# Fitting a minibinder to a strand edge and its flanking helices

How can one small protein satisfy an exposed stretch of backbone, patches of hydrophobic surface and a scattering of charges all at once? This site on a CinA family protein from Pseudonocardia broussonetiae poses that problem. Its strand edge offers hydrogen bonds, while the neighboring helices mix valines and leucines with acidic side chains.

Target sequence: MGTRPPGYAPPVTESPEDLRAAAADAVSRRCRDDGRTVAVAESLTGGMVSQSLSVAQGSAQWFRGALVAYSSEVKHEVLGVPEGPVVSAQAAVAMARGVRSLLGADVAVAVTGAGGPDPQDGREPGTVFLAAVDGAGVVVQEHRFSGGPTEVCAATAQAALSLLEDRVCTPEPADATSAS

Starting minibinder, 94 residues: MKIELSVKPLEDREGKKIISFYNTITLKGGKQLILILSPFLIDVSEEEFEEFKNNPEVREKYLKKGLEVLKKNKKDKKVIEKIKKAIEKLIKKS

Modelled complex:
């Protein structure tokens, strides 16, 4: 076992799953420490976000669950997405609020997007919106990921886990009544 | 509207074999959504995992286990009831 040359890179197929697992482990640690709970609403990612969270340590204690909603009708009827495009910031926020309320979670993240190969709701393939909702408020992200549907879904799942990690690591206001 | 508990095989990033549980909600008209509640997972050996994948009777055994766990979990039953009511309410308005 000699010295490794500069520029060595690990196998690509392990790296994206390792990054998702690391983010999910961080979410698990913080939630177990703080007693906070998490819910997720997915569309294009098909359960990739929720699968990563499900296998993280102690998920039965902090992961309230997820809704995977493929059709626009389900997003409108179950998650309260307003009439209109479902690939939008407004839809992502509505999905996060909806799943947070339905599953009774402290923090929720939602994803919706055009996974491709065709445009959707006037958005180019690779356009995705993420939203997080918690006691501190609402965070929205818009991303333009490259690649085919598989790459877009994997990148979206990673971004969602990273956003969730950021939110569970952000302290909630000490006295929410001061905001009234 | 129909709600069914389902099971599927899953592997974590370390190759650990897992049997996982989820609910499928089927609306009138056949549209579906997947509901994952309070994840309960069963770690299994590679032999058990292959039996699960290849033998319907083994899958039924795990499904019966999942139904017993769900029956005892009052939080999950409350969430299912909330979702049923939300869906019924929205369907009536449409």
């Amino acid at each position: 076992m000699g010295t490794r040359p500069p520029g060595y890179a690990p196998p690509v197929t392990e790296s994206p799953e390792d990054l998702r697992a690391a983010a999910a482990d961080a979410v698990s640690r913080r939630c177990r420490d703080d007693g906070r709970t998490v819910a997720v609403a997915e569309s294009l990612t098909g359960g990739m976000v929720s699968q990563s969270l499900s296998v993280a340590q102690g998920s039965a204690q902090w992961f309230r669950g997820a809704l995977v909603a493929y059709s626009s009708e389900v997003k409108h009827e179950v998650l309260g997405v307003p009439e209109g495009p479902v690939v939008s910031a407004q839809a992502a926020v509505a999905m996060a609020r909806g799943v947070r309320s339905l599953l009774g979670a402290d923090v929720a993240v939602a994803v919706t997007g055009a996974g491709g190969p065709d445009p959707q709701d006037g958005r180019e393939p690779g356009t995705v919106f993420l939203a997080a909702v918690d006691g501190a408020g609402v965070v929205v992200q818009e991303h333009r990921f490259s690649g085919g549907p598989t790459e877009v879904c994997a990148a979206t799942a990673q971004a969602a886990l990273s956003l969730l990690e950021d939110r569970v690591c952000t302290p909630e206001p000490a006295d929410a009544t001061s905001a009234s | 509207m129909k709600i069914e508990l389902s099971v599927k095989p899953l592997e974590d990033r370390e190759g650990k074999k897992i049997i996982s549980f989820y609910n499928t909600i089927t609306l009138k008209g056949g549209k579906q959504l997947i509901l994952i509640l309070s994840p309960f997972l069963i770690d299994v050996s590679e032999e058990e995992f292959e039996e699960f994948k290849n033998n319907p009777e083994v899958r039924e055994k795990y499904l019966k286990k999942g139904l017993e766990v769900l029956k005892k979990n009052k939080k999950d039953k409350k969430v299912i009831e909330k979702i049923k009511k939300a869906i019924e309410k929205l369907i009536k308005k449409s």

Every structure and outcome here is a computed prediction, and none has been measured in a laboratory.

At the start, binder Ile34, Ile36 and Ser38 form backbone hydrogen bonds with target Val68, Ala66 and Arg64, respectively. The binder's third helix lies against target Glu77, Val78, Leu102 and Leu103. Each variant makes one change to the running best and is compared with it.

## The surface near target Glu77

What happens when A86F puts an aromatic ring on the binder's third helix? The modelled interaction gets weaker, and alanine stays. Binder Ala86 only grazes target Glu77 and Leu102, and with phenylalanine the binder cannot be placed reliably. Perhaps the ring needs more room than the gap between the helices allows.

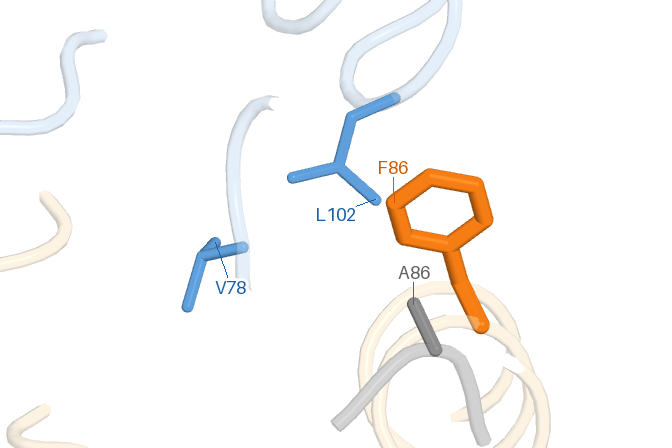
A86F is shown near target Val78 and Leu102, with the old side chain gray, the new one orange and target residues blue. Each close-up shows one of several predicted models, with close polar atoms joined by dashes; a bond that most other predictions lack is treated as absent in the text.

How does the same ring fare on the binder's second strand, as L27F? This change is predicted to stabilize the complex, and the variant becomes the running best. Binder Leu27 only brushes target Val74 and Glu77, whereas Phe27 settles against Val74. A broader hydrophobic face on that valine plausibly explains the gain, although binder Pro39 loses contact with target Ser54, and binder Leu41 loosens from target Val55.

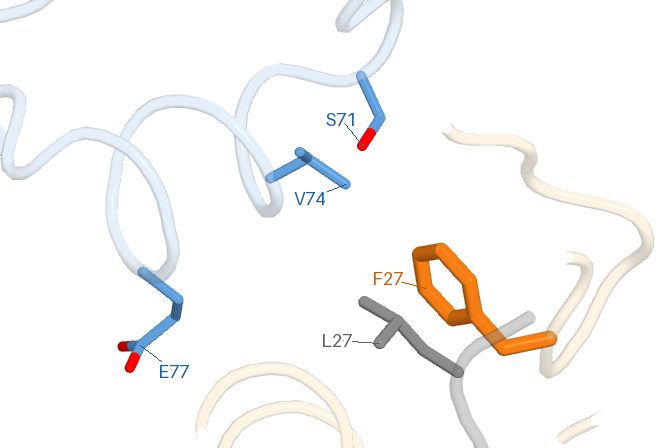
L27F is shown beside target Ser71, Val74 and Glu77.

## The binder's loops and third helix

What does R13F do in the loop after the binder's first strand? It is predicted to be deleterious. Binder Arg13 rests against target Ala21 and forms a salt bridge with target Asp25, while the phenylalanine variant has no dependable bound arrangement. A neutral ring cannot pair with a carboxylate, so it may suit this acidic stretch of helix poorly.

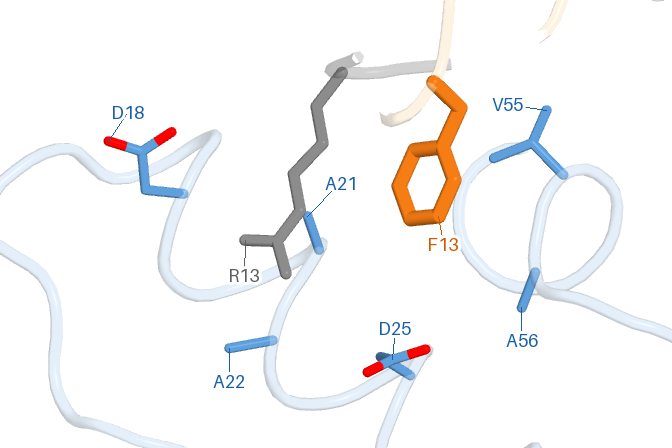
R13F is shown with target Asp18, Ala21, Asp25 and Val55.

And P39E, which puts an acid in the loop after the binder's third strand? The modelled interaction gets much weaker. Binder Pro39 sits against target Ser59 and Phe63, but with glutamate the binder's placement becomes uncertain. The change both frees a constrained backbone and brings a charge toward an aromatic surface, and either could be responsible.

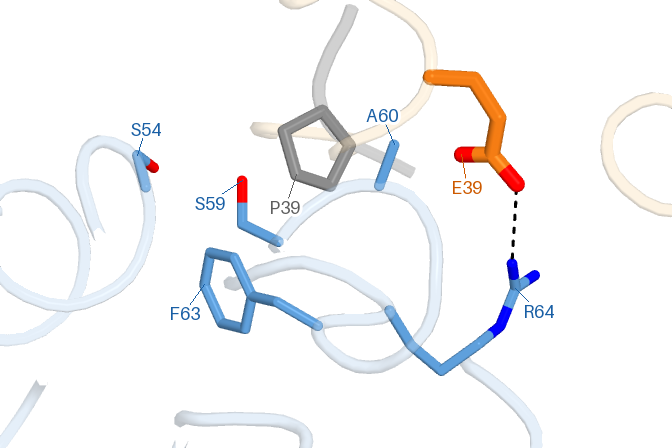
P39E is shown among target Ser54, Ser59, Phe63 and Arg64.

Does it matter which positive residue the binder's third helix carries, as in K82R? The swap is predicted to destabilize the complex. Binder Lys82 lies against target Leu102, whereas arginine hydrogen bonds to that residue's backbone. Binder Arg13 also switches its salt bridge from target Asp25 to Asp18. The new hydrogen bond, which must compete with water, may not repay the lost packing.

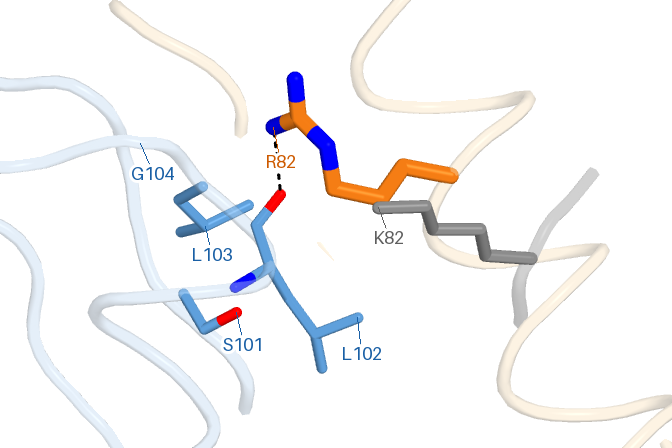
K82R is shown near target Ser101, Leu102 and Leu103.

What follows when S38Y enlarges the loop residue just past the binder's third strand? The change is predicted to be strongly deleterious. Binder Ser38 holds target Arg64 through backbone pairing and further hydrogen bonding, while the tyrosine variant yields no trustworthy model of the complex. A bulky ring probably fits badly where the chain leaves the paired strands. The running best still carries only L27F.

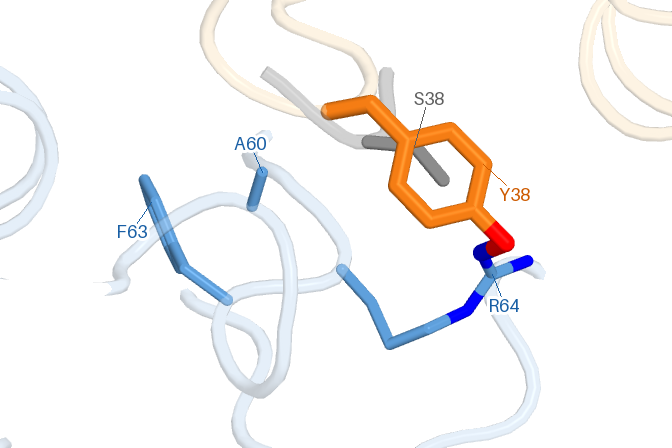
S38Y is shown with target Ala60, Phe63 and Arg64.

## The end of the helix and the binder's sheet

What comes of L90I, which moves a side-chain branch near the end of the binder's third helix? The modelled interaction gets stronger, and L90I joins L27F in the running best. Leucine and isoleucine both lie against target Glu73 and Glu77, and elsewhere binder Leu35 loses its packing with target Leu67. These contacts do not explain the gain.

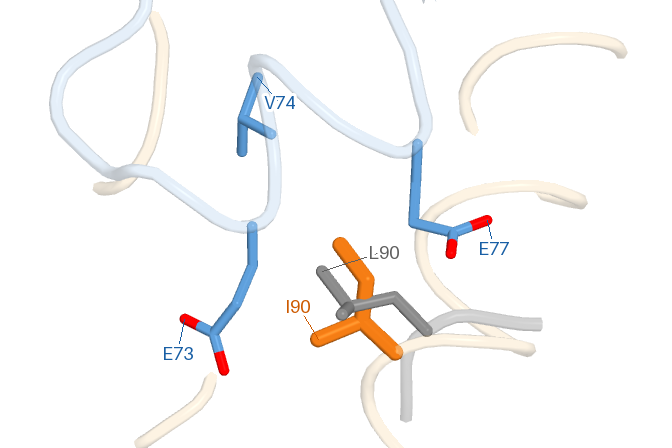
L90I is shown beside target Glu73, Val74 and Glu77.

How does the complex respond to L41S on the binder's fourth strand? It is predicted to be greatly destabilized. Binder Leu41 only skims target Ser54, Val55 and Ser59, and serine keeps no lasting contact with the target. So little is lost that the contacts hardly account for the size of the effect. A polar hydroxyl may be poorly accommodated here, or may unsettle the binder's own strand.

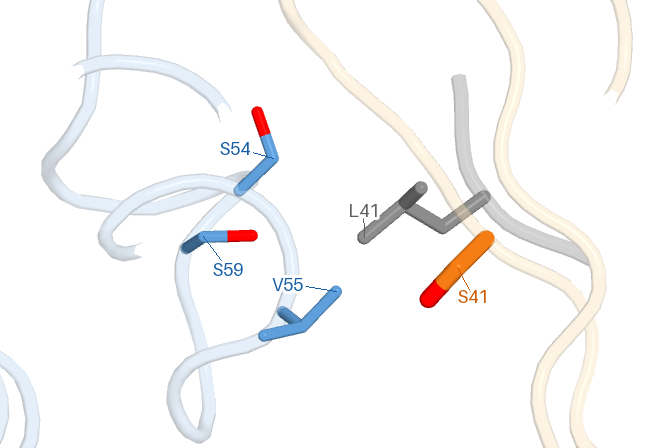
L41S is shown near target Ser54, Val55 and Ser59.

What about going from polar to hydrophobic, with Q32L on the binder's third strand? The modelled interaction gets far weaker. Binder Gln32 scarcely reaches target Tyr70, whereas leucine pairs with its backbone and presses against target Val74. Binder Pro39 and Leu41 also regain their packing with target Ser54 and Val55. However, binder Phe27, Leu33 and Ile36 lose theirs with target Val74, Leu67 and Ala66, respectively. The new contacts seem to come at the expense of more valuable ones.

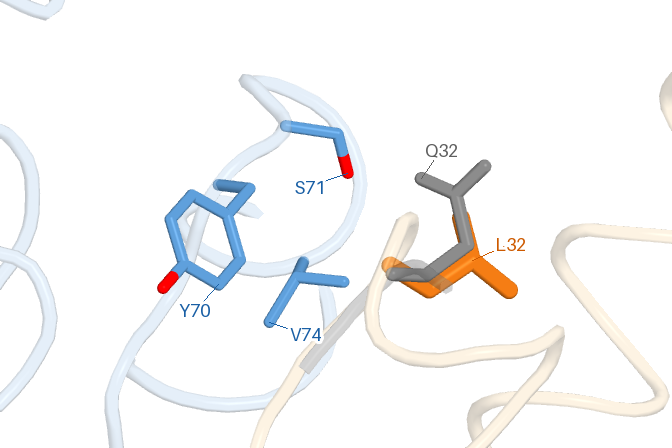
Q32L is shown with target Tyr70, Ser71 and Val74.

Back on the binder's fourth strand, what does the longer, flexible side chain of L41M do? It is predicted to be deleterious. Binder Met41 rests on target Val55, which leucine only grazes, and binder Tyr22 gains contact with target Ser54. Meanwhile binder Arg13, Phe27 and Ala86 lose their packing with target Ala21, Val74 and Val78, respectively. Extra reach here may compromise the fit elsewhere.

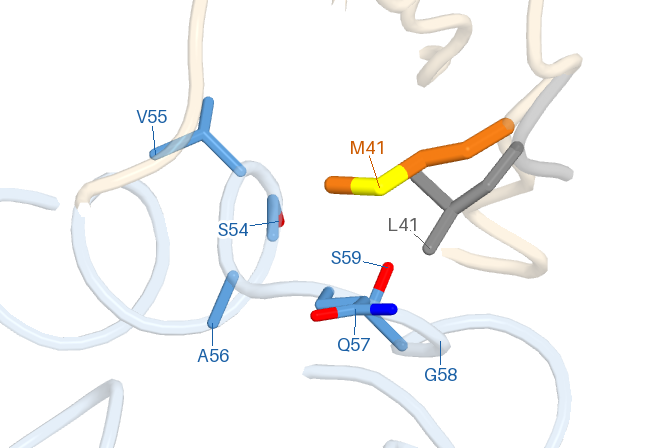
L41M is shown near target Ser54, Val55 and Ser59, with the old binder laid onto the new pose.

What if K31W trades a charge for a large ring on the binder's third strand? The modelled interaction gets weaker. Neither lysine nor tryptophan holds a consistent target contact in this comparison, but nearby binder Leu33 loses its packing with target Val74. The ring may disturb its neighbors while adding nothing to the interface.

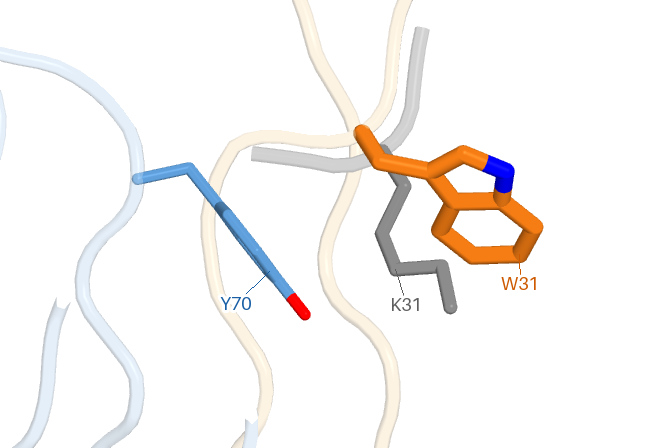
K31W is shown beside target Tyr70.

## The surface around target Ser54 and Val55

How does a different ring behave in the binder's loop, with P39H? The change is predicted to destabilize the complex severely. Binder Pro39 now lies against target Phe63, and histidine contacts both Phe63 and target Ser54, so lost packing is not the explanation. Since glutamate also fares badly, a reasonable inference is that proline helps by holding the loop's shape.

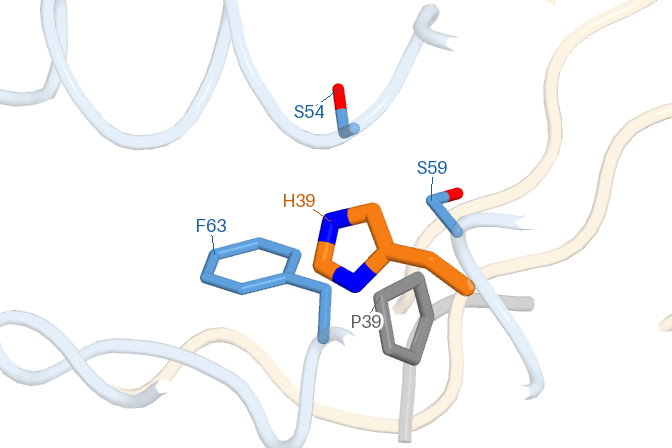
P39H is shown with target Ser54, Ser59 and Phe63.

What difference does an extra methylene make in D12E, on the binder's first strand? It is predicted to be neutral, and the running best keeps aspartate. Both side chains rest against target Val55 and carry the same charge, which probably leaves little to distinguish them.

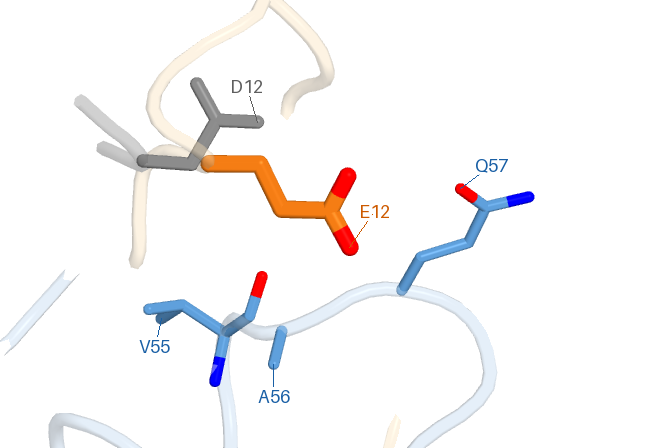
D12E is shown near target Val55, Ala56 and Gln57.

And if L41A trims the side chain on the binder's fourth strand to a methyl group? This is predicted to be beneficial, and the running best takes it alongside L27F and L90I. Like leucine, binder Ala41 only brushes target Ser54 and Val55, and it no longer reaches target Ser59. The gains lie elsewhere: binder Phe40 settles against target Ser54 and Ser59, and binder Arg13 against target Asp18.

A smaller residue may let the neighboring ring come closer. Given the results with serine and methionine, the preference appears to be for a side chain that is both small and nonpolar.

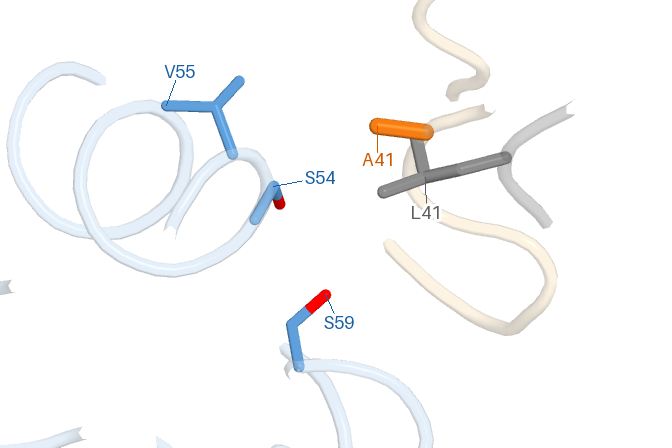
L41A is shown beside target Ser54, Val55 and Ser59.

## The loop and helix beside target Arg64

What does S38N do by putting an amide in the binder's loop? The modelled interaction gets much weaker. In the running best, binder Ser38 no longer has a persistent target contact, while asparagine restores backbone pairing and further hydrogen bonding with target Arg64.

But the binder shifts. Its Leu35, Pro39 and Lys89 gain contacts with target Leu67, Phe63 and Glu77, while its Lys8 and Leu10 let go of target Gln51 and its Arg13 leaves target Ala21. Taken with tyrosine, this suggests that residues larger than serine interfere with how the whole binder sits.

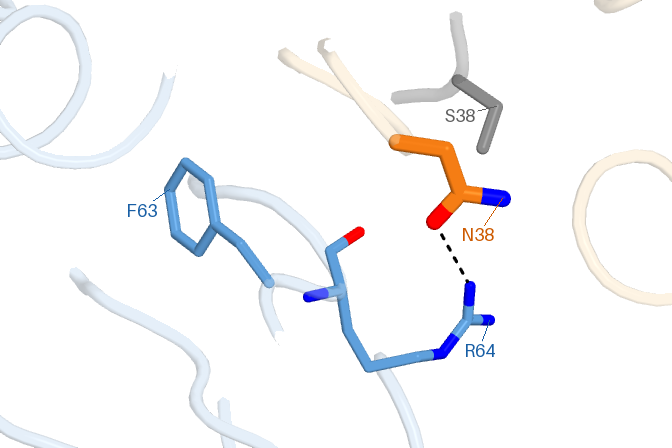
S38N is shown with target Phe63 and Arg64.

How does V79L, a small gain in size on the binder's third helix, turn out? It is predicted to be strongly deleterious, so valine stays. Binder Val79 nestles against target Leu102 and Leu103, whereas leucine keeps only Leu103, and the binder again shifts. Its Leu33, Leu35 and Pro39 gain contacts with target Ala69, Leu67 and Ser59. However, its Lys8 loses a hydrogen bond to target Gln51, its Lys28 a salt bridge to target Glu73, and its Ile34 the packing with target Tyr70. Valine's compact shape may be what seats the helix.

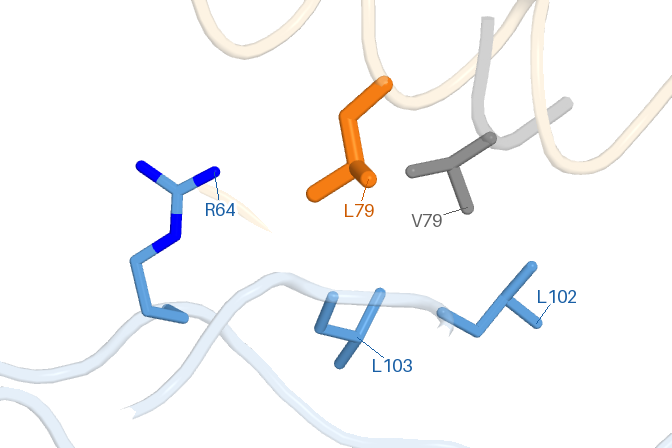
V79L is shown near target Arg64, Leu102 and Leu103.

## The whole interface

The best design overall carries L27F, L41A and L90I. Its modelled interaction is much stronger than that of the starting design, and its interface is predicted with confidence.

Final sequence: MKIELSVKPLEDREGKKIISFYNTITFKGGKQLILILSPFAIDVSEEEFEEFKNNPEVREKYLKKGLEVLKKNKKDKKVIEKIKKAIEKIIKKS

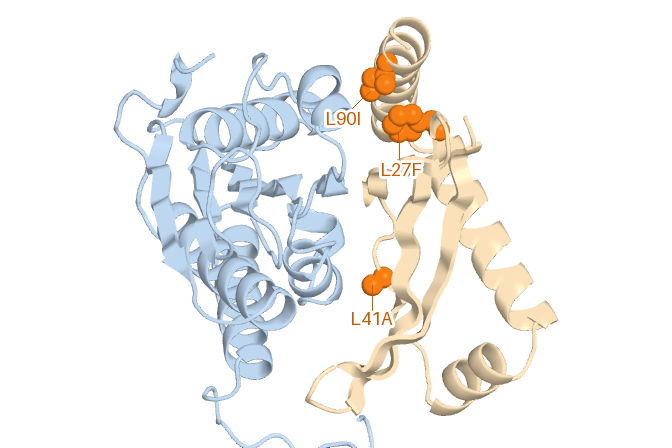
The final complex is shown with the target pale blue, the binder pale orange and the side chains changed by L27F, L41A and L90I as orange spheres.

So what does this target want from a binder? The predictions favor a paired strand surrounded by hydrophobic side chains. Binder Ile34 and Ile36 pair with the backbone of target Val68 and Ala66, while binder Phe27, Leu33 and Ile90 gather around target Val74. Binder Val79, Lys82 and Ile83 cover target Leu102, and binder Phe40 lies among target Ser54, Ser59 and Phe63. Positive side chains complete the modelled interface: binder Arg13 lies by target Asp18, binder Lys28 and Lys31 pair with target Glu73, and binder Lys93 pairs with target Glu77.

Among the binder residues compared, the predictions favor an aromatic ring at 27, isoleucine at 90, alanine at 41 and 86, valine at 79 and lysine at 82, with small Ser38 and rigid Pro39 in the loop. Either acid serves at 12. They disfavor aromatic rings at 13, 31 and 86, leucine at 32, added bulk at 38 and 79, and a polar or long side chain at 41. Above all, they favor keeping the fit of the whole interface over adding a local contact that disturbs it.